# Designing a minibinder against a Traorella thioredoxin family protein

A tyrosine, set in a helix among hydrophobic and acidic neighbours, marks this site on the target, a thioredoxin family protein from Traorella. The binder is a 66-residue minibinder. Every structure and outcome here comes from prediction, and no binding has been measured.

Target: MLNNENFKEVLKESRFAVTLISGEGCANCVSMLPMVLKLKEREDMDVFIVEVGPSNYEINEHYDIKVVPTILLTSFGEAVSKITGYQPEEIFELYIDAKLDEINKKGNQK

Starting binder: SSSNLSPTYLRLIEAAARYMVDAGLSLEDAVARIRAMLREGGLNPDEEAFIEAFKEEFERIRRERQ

Predicted complex (target, then binder):
Amino acid sequence: MLNNENFKEVLKESRFAVTLISGEGCANCVSMLPMVLKLKEREDMDVFIVEVGPSNYEINEHYDIKVVPTILLTSFGEAVSKITGYQPEEIFELYIDAKLDEINKKGNQK
Amino acid sequence: SSSNLSPTYLRLIEAAARYMVDAGLSLEDAVARIRAMLREGGLNPDEEAFIEAFKEEFERIRRERQ
């Protein structure tokens, strides 16, 4: 679980990570959670769920996250996208694929 | 032109166009949503090429629905 003490190191070691930034009592977060959890079945990314609170609020400050839900995409700790609000499942999955393809192409170029 | 778009971008364009045609959006409203998706979501394609390919796909799907 990502917290104030570990998120920088954990995300820095991840080539591509998808983090749902959630909050207590967030109805729109409930809608996005199943789609993000489905990504855990994939082996080409790391997936994290963060419910904002005293132990992990620095994640939001570090990445300038102002609203929940936010899907934060990082590569080696650098934010490469922030997705807010509801997305239809097929569009969300293809968006994630497109972003991963961009990252993979940068990593393969010499 | 759309020649620089990856296959994954083309699949995303088709899915987004299908969704927006089926939702009953006008082309103008659909394009506005696509611009917001590109800018808010941080995708870095050639925006003009992406939007042009989206318009073509949107109109193709509308014709199929008729």

The binder's first helix lies along the target helix that runs from Glu90 past Tyr95 to Glu102. The end of its second helix and the following loop meet the target's Ser81, Tyr95, Ala98, Lys99 and Glu102. Each design adds one mutation to the working design, the best so far, and is compared with it.

## 1. Arg18Glu

Arg18, in the binder's first helix, forms a salt bridge with the target's Glu90. Arg18Glu is classed as strongly affinity-reducing in the prediction. The binder has no reliable placement, probably because an attraction becomes a repulsion.

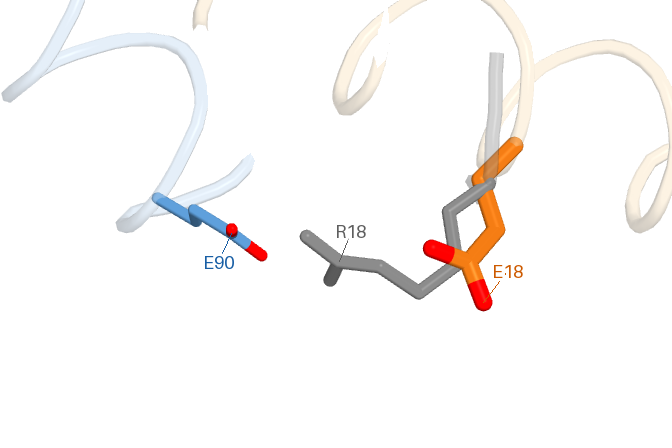
Arg18Glu near Glu90, with the old side chain gray, the new one orange and the target's residues blue. In every panel, a dashed line is a polar contact in that particular model; the discussion ignores those that don't recur across predictions.

## 2. Arg18Val

Arg18Val puts a short, neutral side chain in place of the same bridging arginine. The variant's predicted affinity falls sharply. Again no dependable complex emerges, which suggests that the salt bridge itself matters and avoiding repulsion is not enough.

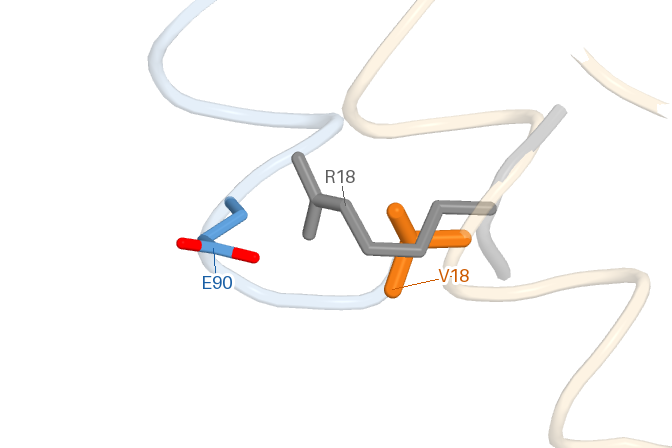
Arg18Val near the target's Glu90.

## 3. Arg11Gln

Arg11, in the first helix, rests against the target's Leu94. The computed binding call for Arg11Gln is a loss. Glutamine keeps that contact, so the cost may lie in removing a positive charge near an acidic helix.

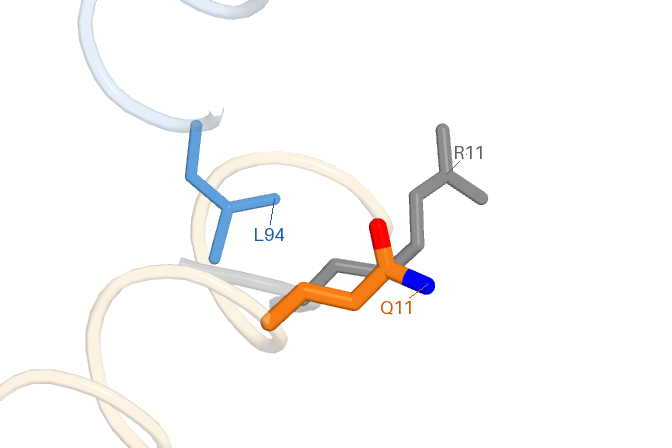
Arg11Gln beside the target's Leu94.

## 4. Ala16Glu

Ala16, also in the first helix, only grazes the target's Ile91. After Ala16Glu, the binder is predicted to bind tighter. Glu16 settles against Ile91, plausibly because its longer stem spans a gap. The binder's Tyr19 also meets the target's Glu90, while its Glu14 draws close to that like charge. Ala16Glu joins the working design.

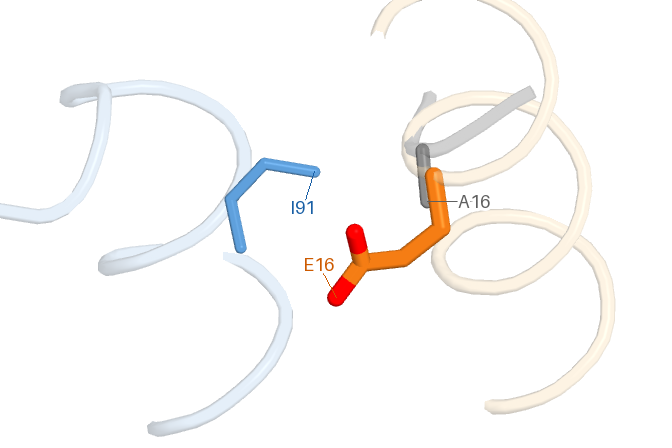
Ala16Glu beside the target's Ile91.

## 5. Glu14Ala

Glu14Ala removes the first-helix acid now lying near the target's Glu90. The modelled complex is about as tight as the working design's. Ala14 makes no lasting contact, and the apparent repulsion seems to cost little. Glu14 stays.

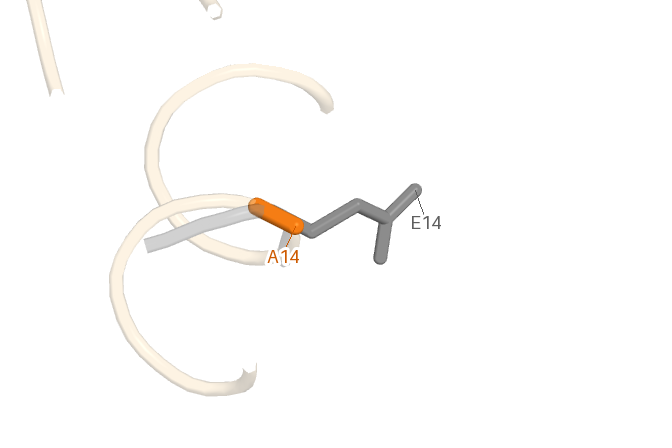
Glu14Ala, with no target residue close enough to draw.

## 6. Pro45Val

Pro45, in the binder's loop, brushes the target's Glu102. Pro45Val is classed as affinity-reducing in the prediction. Val45 has no stable contact, and the binder's Leu43 loses the target's Ala98. Proline's rigidity may help hold the loop in shape.

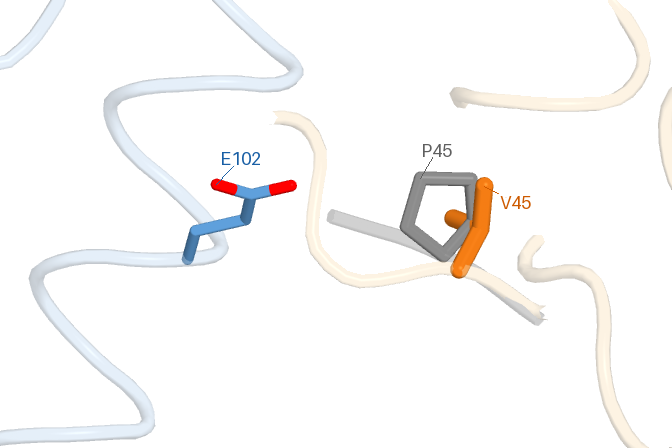
Pro45Val near the target's Glu102.

## 7. Arg11Met

In the working design, Arg11 only skims the target's Leu94. The Arg11Met variant's predicted affinity drops steeply, and its position on the target becomes uncertain. So faint a contact cannot explain this, but both neutral replacements fare worse, consistent with a role for the charge.

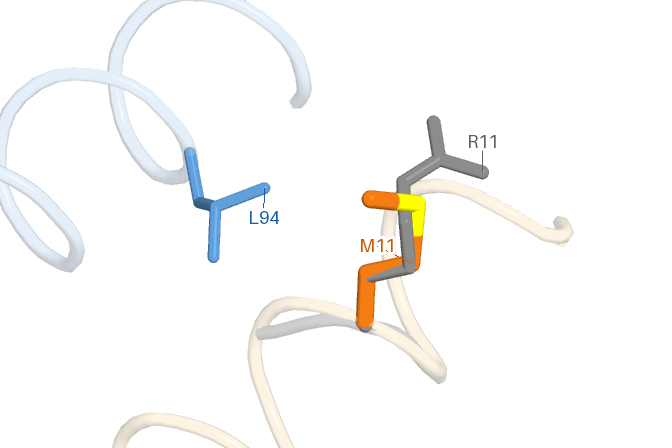
Arg11Met near the target's Leu94.

## 8. Glu16Met

Glu16 lies against the target's Ile91. The computed binding call for Glu16Met is essentially no change. Methionine keeps that contact, while the binder's Arg11 and Leu12 gain Leu94 and Tyr95 respectively, and its Glu14 and Tyr19 leave Glu90. Reach seems to matter more here than negative charge. Glu16 is kept.

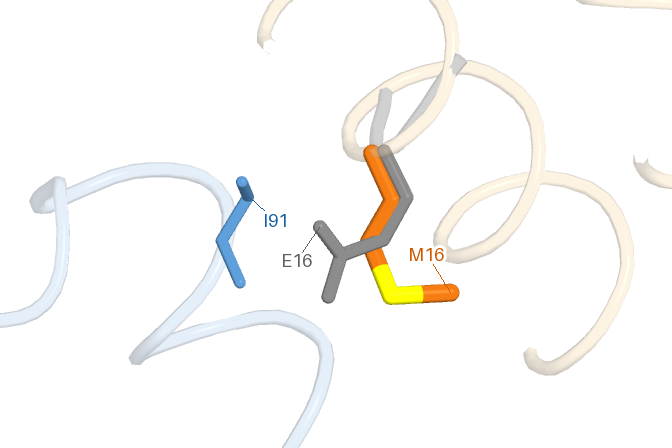
Glu16Met beside the target's Ile91.

## 9. Leu12Arg

Leu12, in the first helix, sits against the target's Leu94. After Leu12Arg, the binder is expected to bind far more loosely. No trustworthy arrangement is found, probably because a long, charged side chain suits this hydrophobic patch poorly.

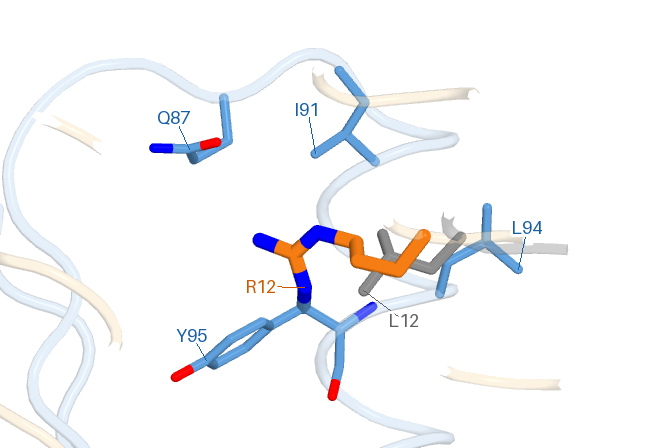
Leu12Arg among the target's Gln87, Ile91, Leu94 and Tyr95.

## 10. Leu43Met

Leu43, in the loop, nestles among the target's Tyr95, Ala98, Lys99 and Glu102. The modelled Leu43Met complex is less tight than the working design's. Met43 retains only Tyr95, and the binder's Asn44 loses its backbone hydrogen bond to Glu102. An unbranched chain apparently fills this space less well.

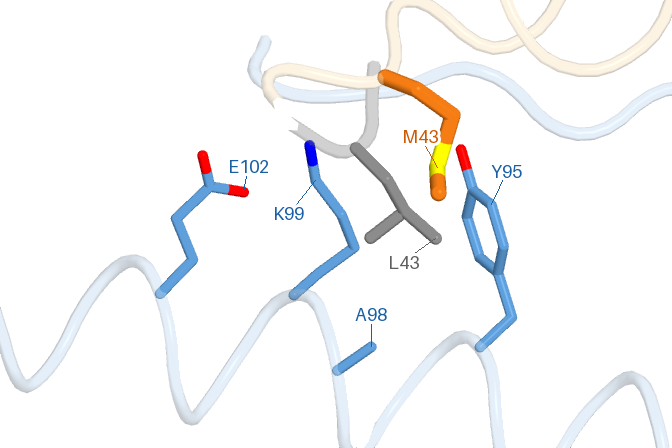
Leu43Met among the target's Tyr95, Ala98, Lys99 and Glu102.

## 11. Tyr9Glu

Tyr9, early in the first helix, touches the target's Ala98 and Glu102 and hydrogen-bonds to the latter. Tyr9Glu is classed as affinity-enhancing in the prediction. Glu9 gives up those interactions and sits near Glu102, a like charge. The binder's Arg11 regains Leu94, while its Tyr19 leaves Glu90. These contacts do not readily explain the gain. Tyr9Glu joins the working design.

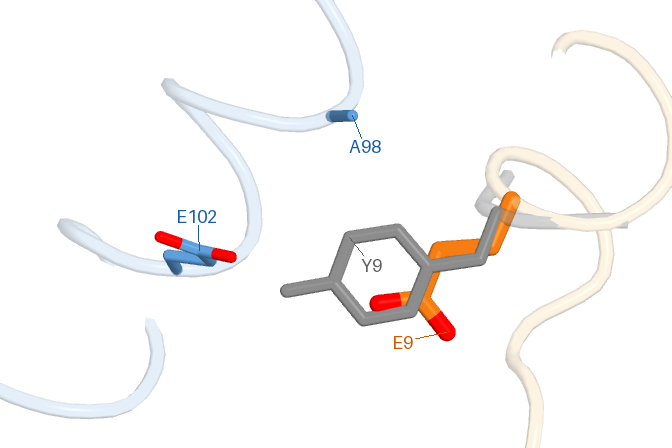
Tyr9Glu near the target's Ala98 and Glu102.

## 12. Glu9Asn

Glu9Asn replaces the acid near the target's Glu102 with a shorter, neutral amide. The variant's predicted affinity decreases. Asn9 makes only glancing contact with the target's Ala98. Glutamate may support the binder's helix better than asparagine does.

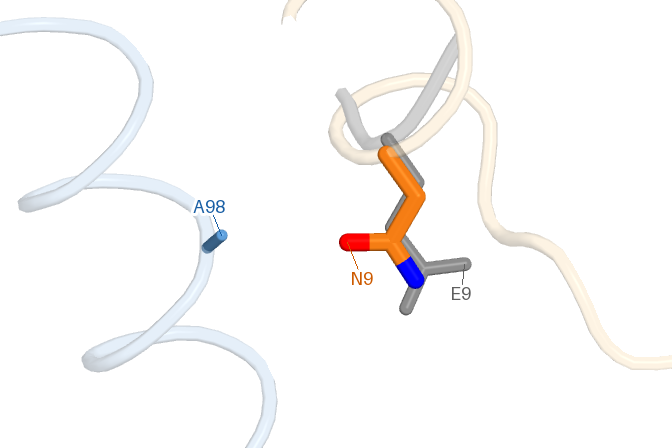
Glu9Asn near the target's Ala98.

## 13. Leu43His

Leu43 now contacts the target's Tyr95, Ala98 and Lys99. The computed binding call for Leu43His is a large loss. His43 finds no steady partner, and backbone hydrogen bonds vanish from the binder's Gly41 to Ser81 and Tyr95, and from its Gly42 to Lys99. A polar ring seems unable to anchor the loop.

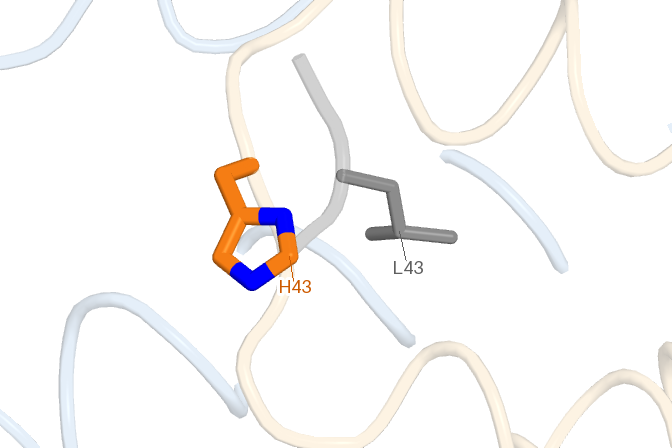
Leu43His, with the old binder laid onto the new pose and no target residue close enough to draw.

## 14. Asn44His

Asn44, in the loop, makes a backbone hydrogen bond to the target's Glu102. After Asn44His, the binder is expected to bind much as before. The bond survives, presumably because it does not depend on the side chain. Asn44 stays.

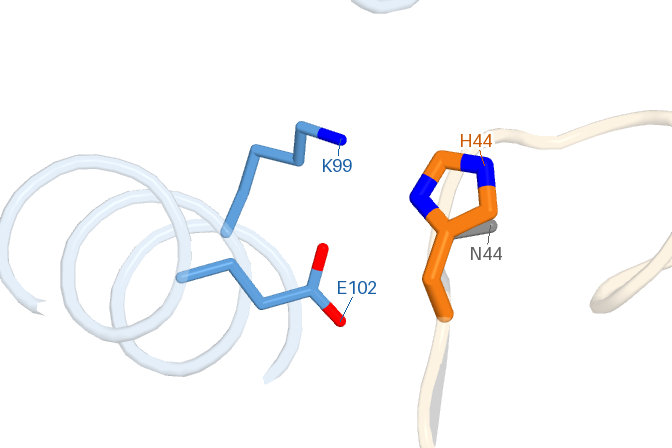
Asn44His near the target's Lys99 and Glu102.

## 15. Glu16Arg

Glu16Arg reverses the charge of the residue resting on the target's Ile91. The modelled complex is far less tight than the working design's, and its geometry is unreliable. Since glutamate and methionine both fit, arginine's positive charge or greater size may be responsible.

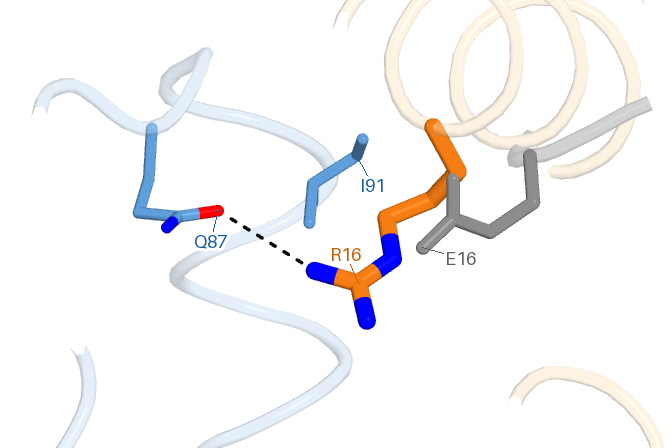
Glu16Arg near the target's Gln87 and Ile91.

## 16. Leu43Ile

Leu43Ile moves the branch point of the side chain that meets the target's Tyr95, Ala98 and Lys99. It is classed as affinity-reducing in the prediction. Ile43 keeps only Tyr95, and the binder's Gly41 loses its backbone hydrogen bond to that residue. Shape appears to matter alongside hydrophobicity.

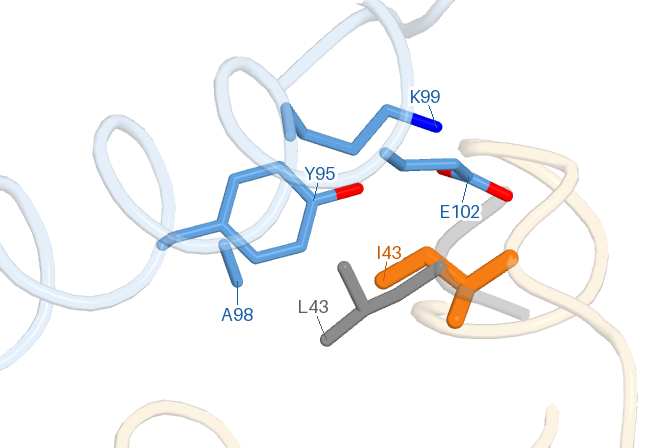
Leu43Ile among the target's Tyr95, Ala98, Lys99 and Glu102.

## 17. Ala15Leu

Ala15, in the first helix, sits against the target's Glu90. The Ala15Leu variant's predicted affinity falls heavily. Leu15 touches both Glu90 and Leu94, but the binder's Arg18 loses its salt bridge. The added bulk probably pushes the charged pair apart.

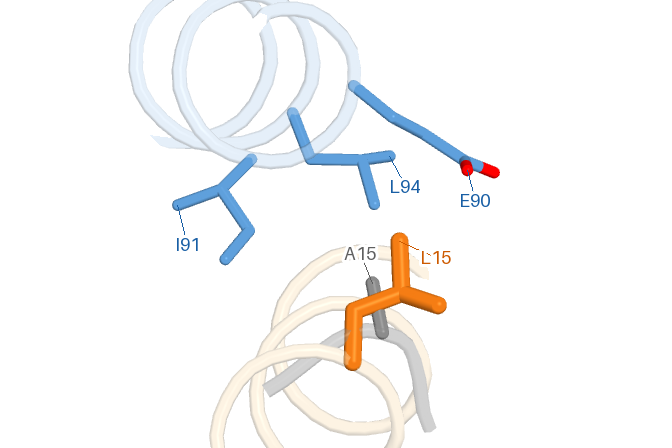
Ala15Leu beside the target's Glu90, Ile91 and Leu94.

## 18. Gly41Trp

Gly41, at the end of the second helix, makes backbone hydrogen bonds to the target's Ser81 and Tyr95. The computed binding call for Gly41Trp is a gain. Trp41 reaches Leu73 and Ile83 on the target's strands, Gln87 in a loop, and Phe92, Tyr95 and Ile96 on the helix. It hydrogen-bonds to Gln87, and its backbone bonds are now to Ser81 and Lys99. The ring likely fills a largely hydrophobic pocket that glycine leaves empty.

Elsewhere, the binder's Glu16 gains contact and a hydrogen bond with Tyr95, and its Met37 meets Gln87, while Arg11 leaves Leu94 and Ala15 leaves Glu90. Gly41Trp joins the working design.

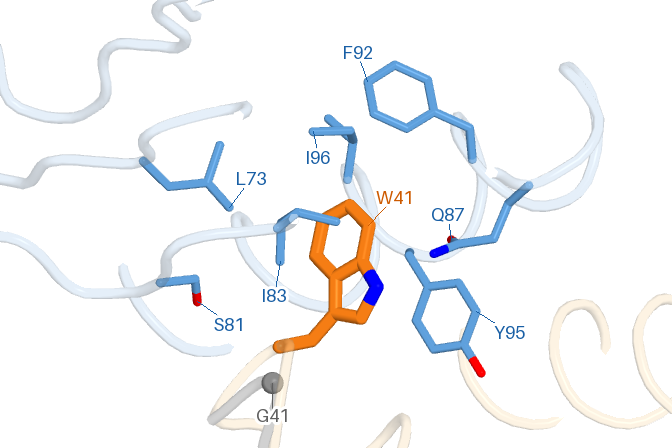
Gly41Trp among the target's Leu73, Ser81, Ile83, Gln87, Phe92, Tyr95 and Ile96.

## What the predictions favor

The best design carries Tyr9Glu, Ala16Glu and Gly41Trp. It is predicted to bind far better than the starting binder, with a confidently modelled interface.

Final binder: SSSNLSPTELRLIEAEARYMVDAGLSLEDAVARIRAMLREWGLNPDEEAFIEAFKEEFERIRRERQ

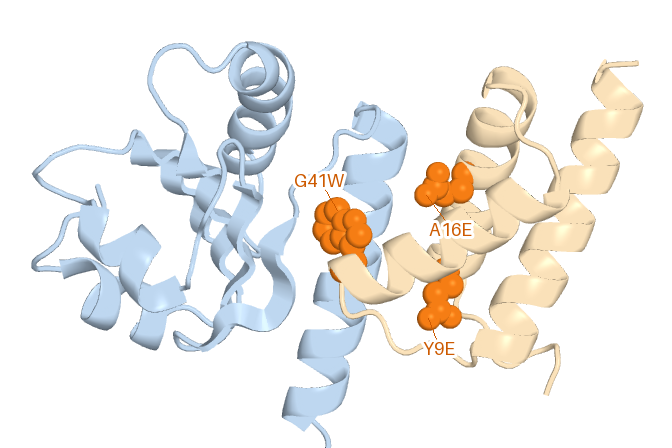
The final complex, with the target pale blue, the binder pale orange and side chains that differ from the start as orange spheres.

The target's Tyr95 is the hub, touched by the binder's Leu12, Glu16, Met37, Trp41 and Leu43. Around it, the predictions favor tryptophan at binder position 41 for the pocket between helix and strands, and leucine at 12 and 43. Position 16 suits glutamate or methionine, long enough to reach the target's Ile91. Position 18 wants arginine for the target's Glu90, with a small residue at 15 to leave room.

The predictions also favor the binder's Glu9, Arg11 and Pro45, for less certain reasons, while positions 14 and 44 tolerate the changes tried. They argue against arginine at 12 or 16, bulk at 15, a neutral residue at 11, replacing Leu43 even with a similar side chain, and anything that breaks the salt bridge to Glu90.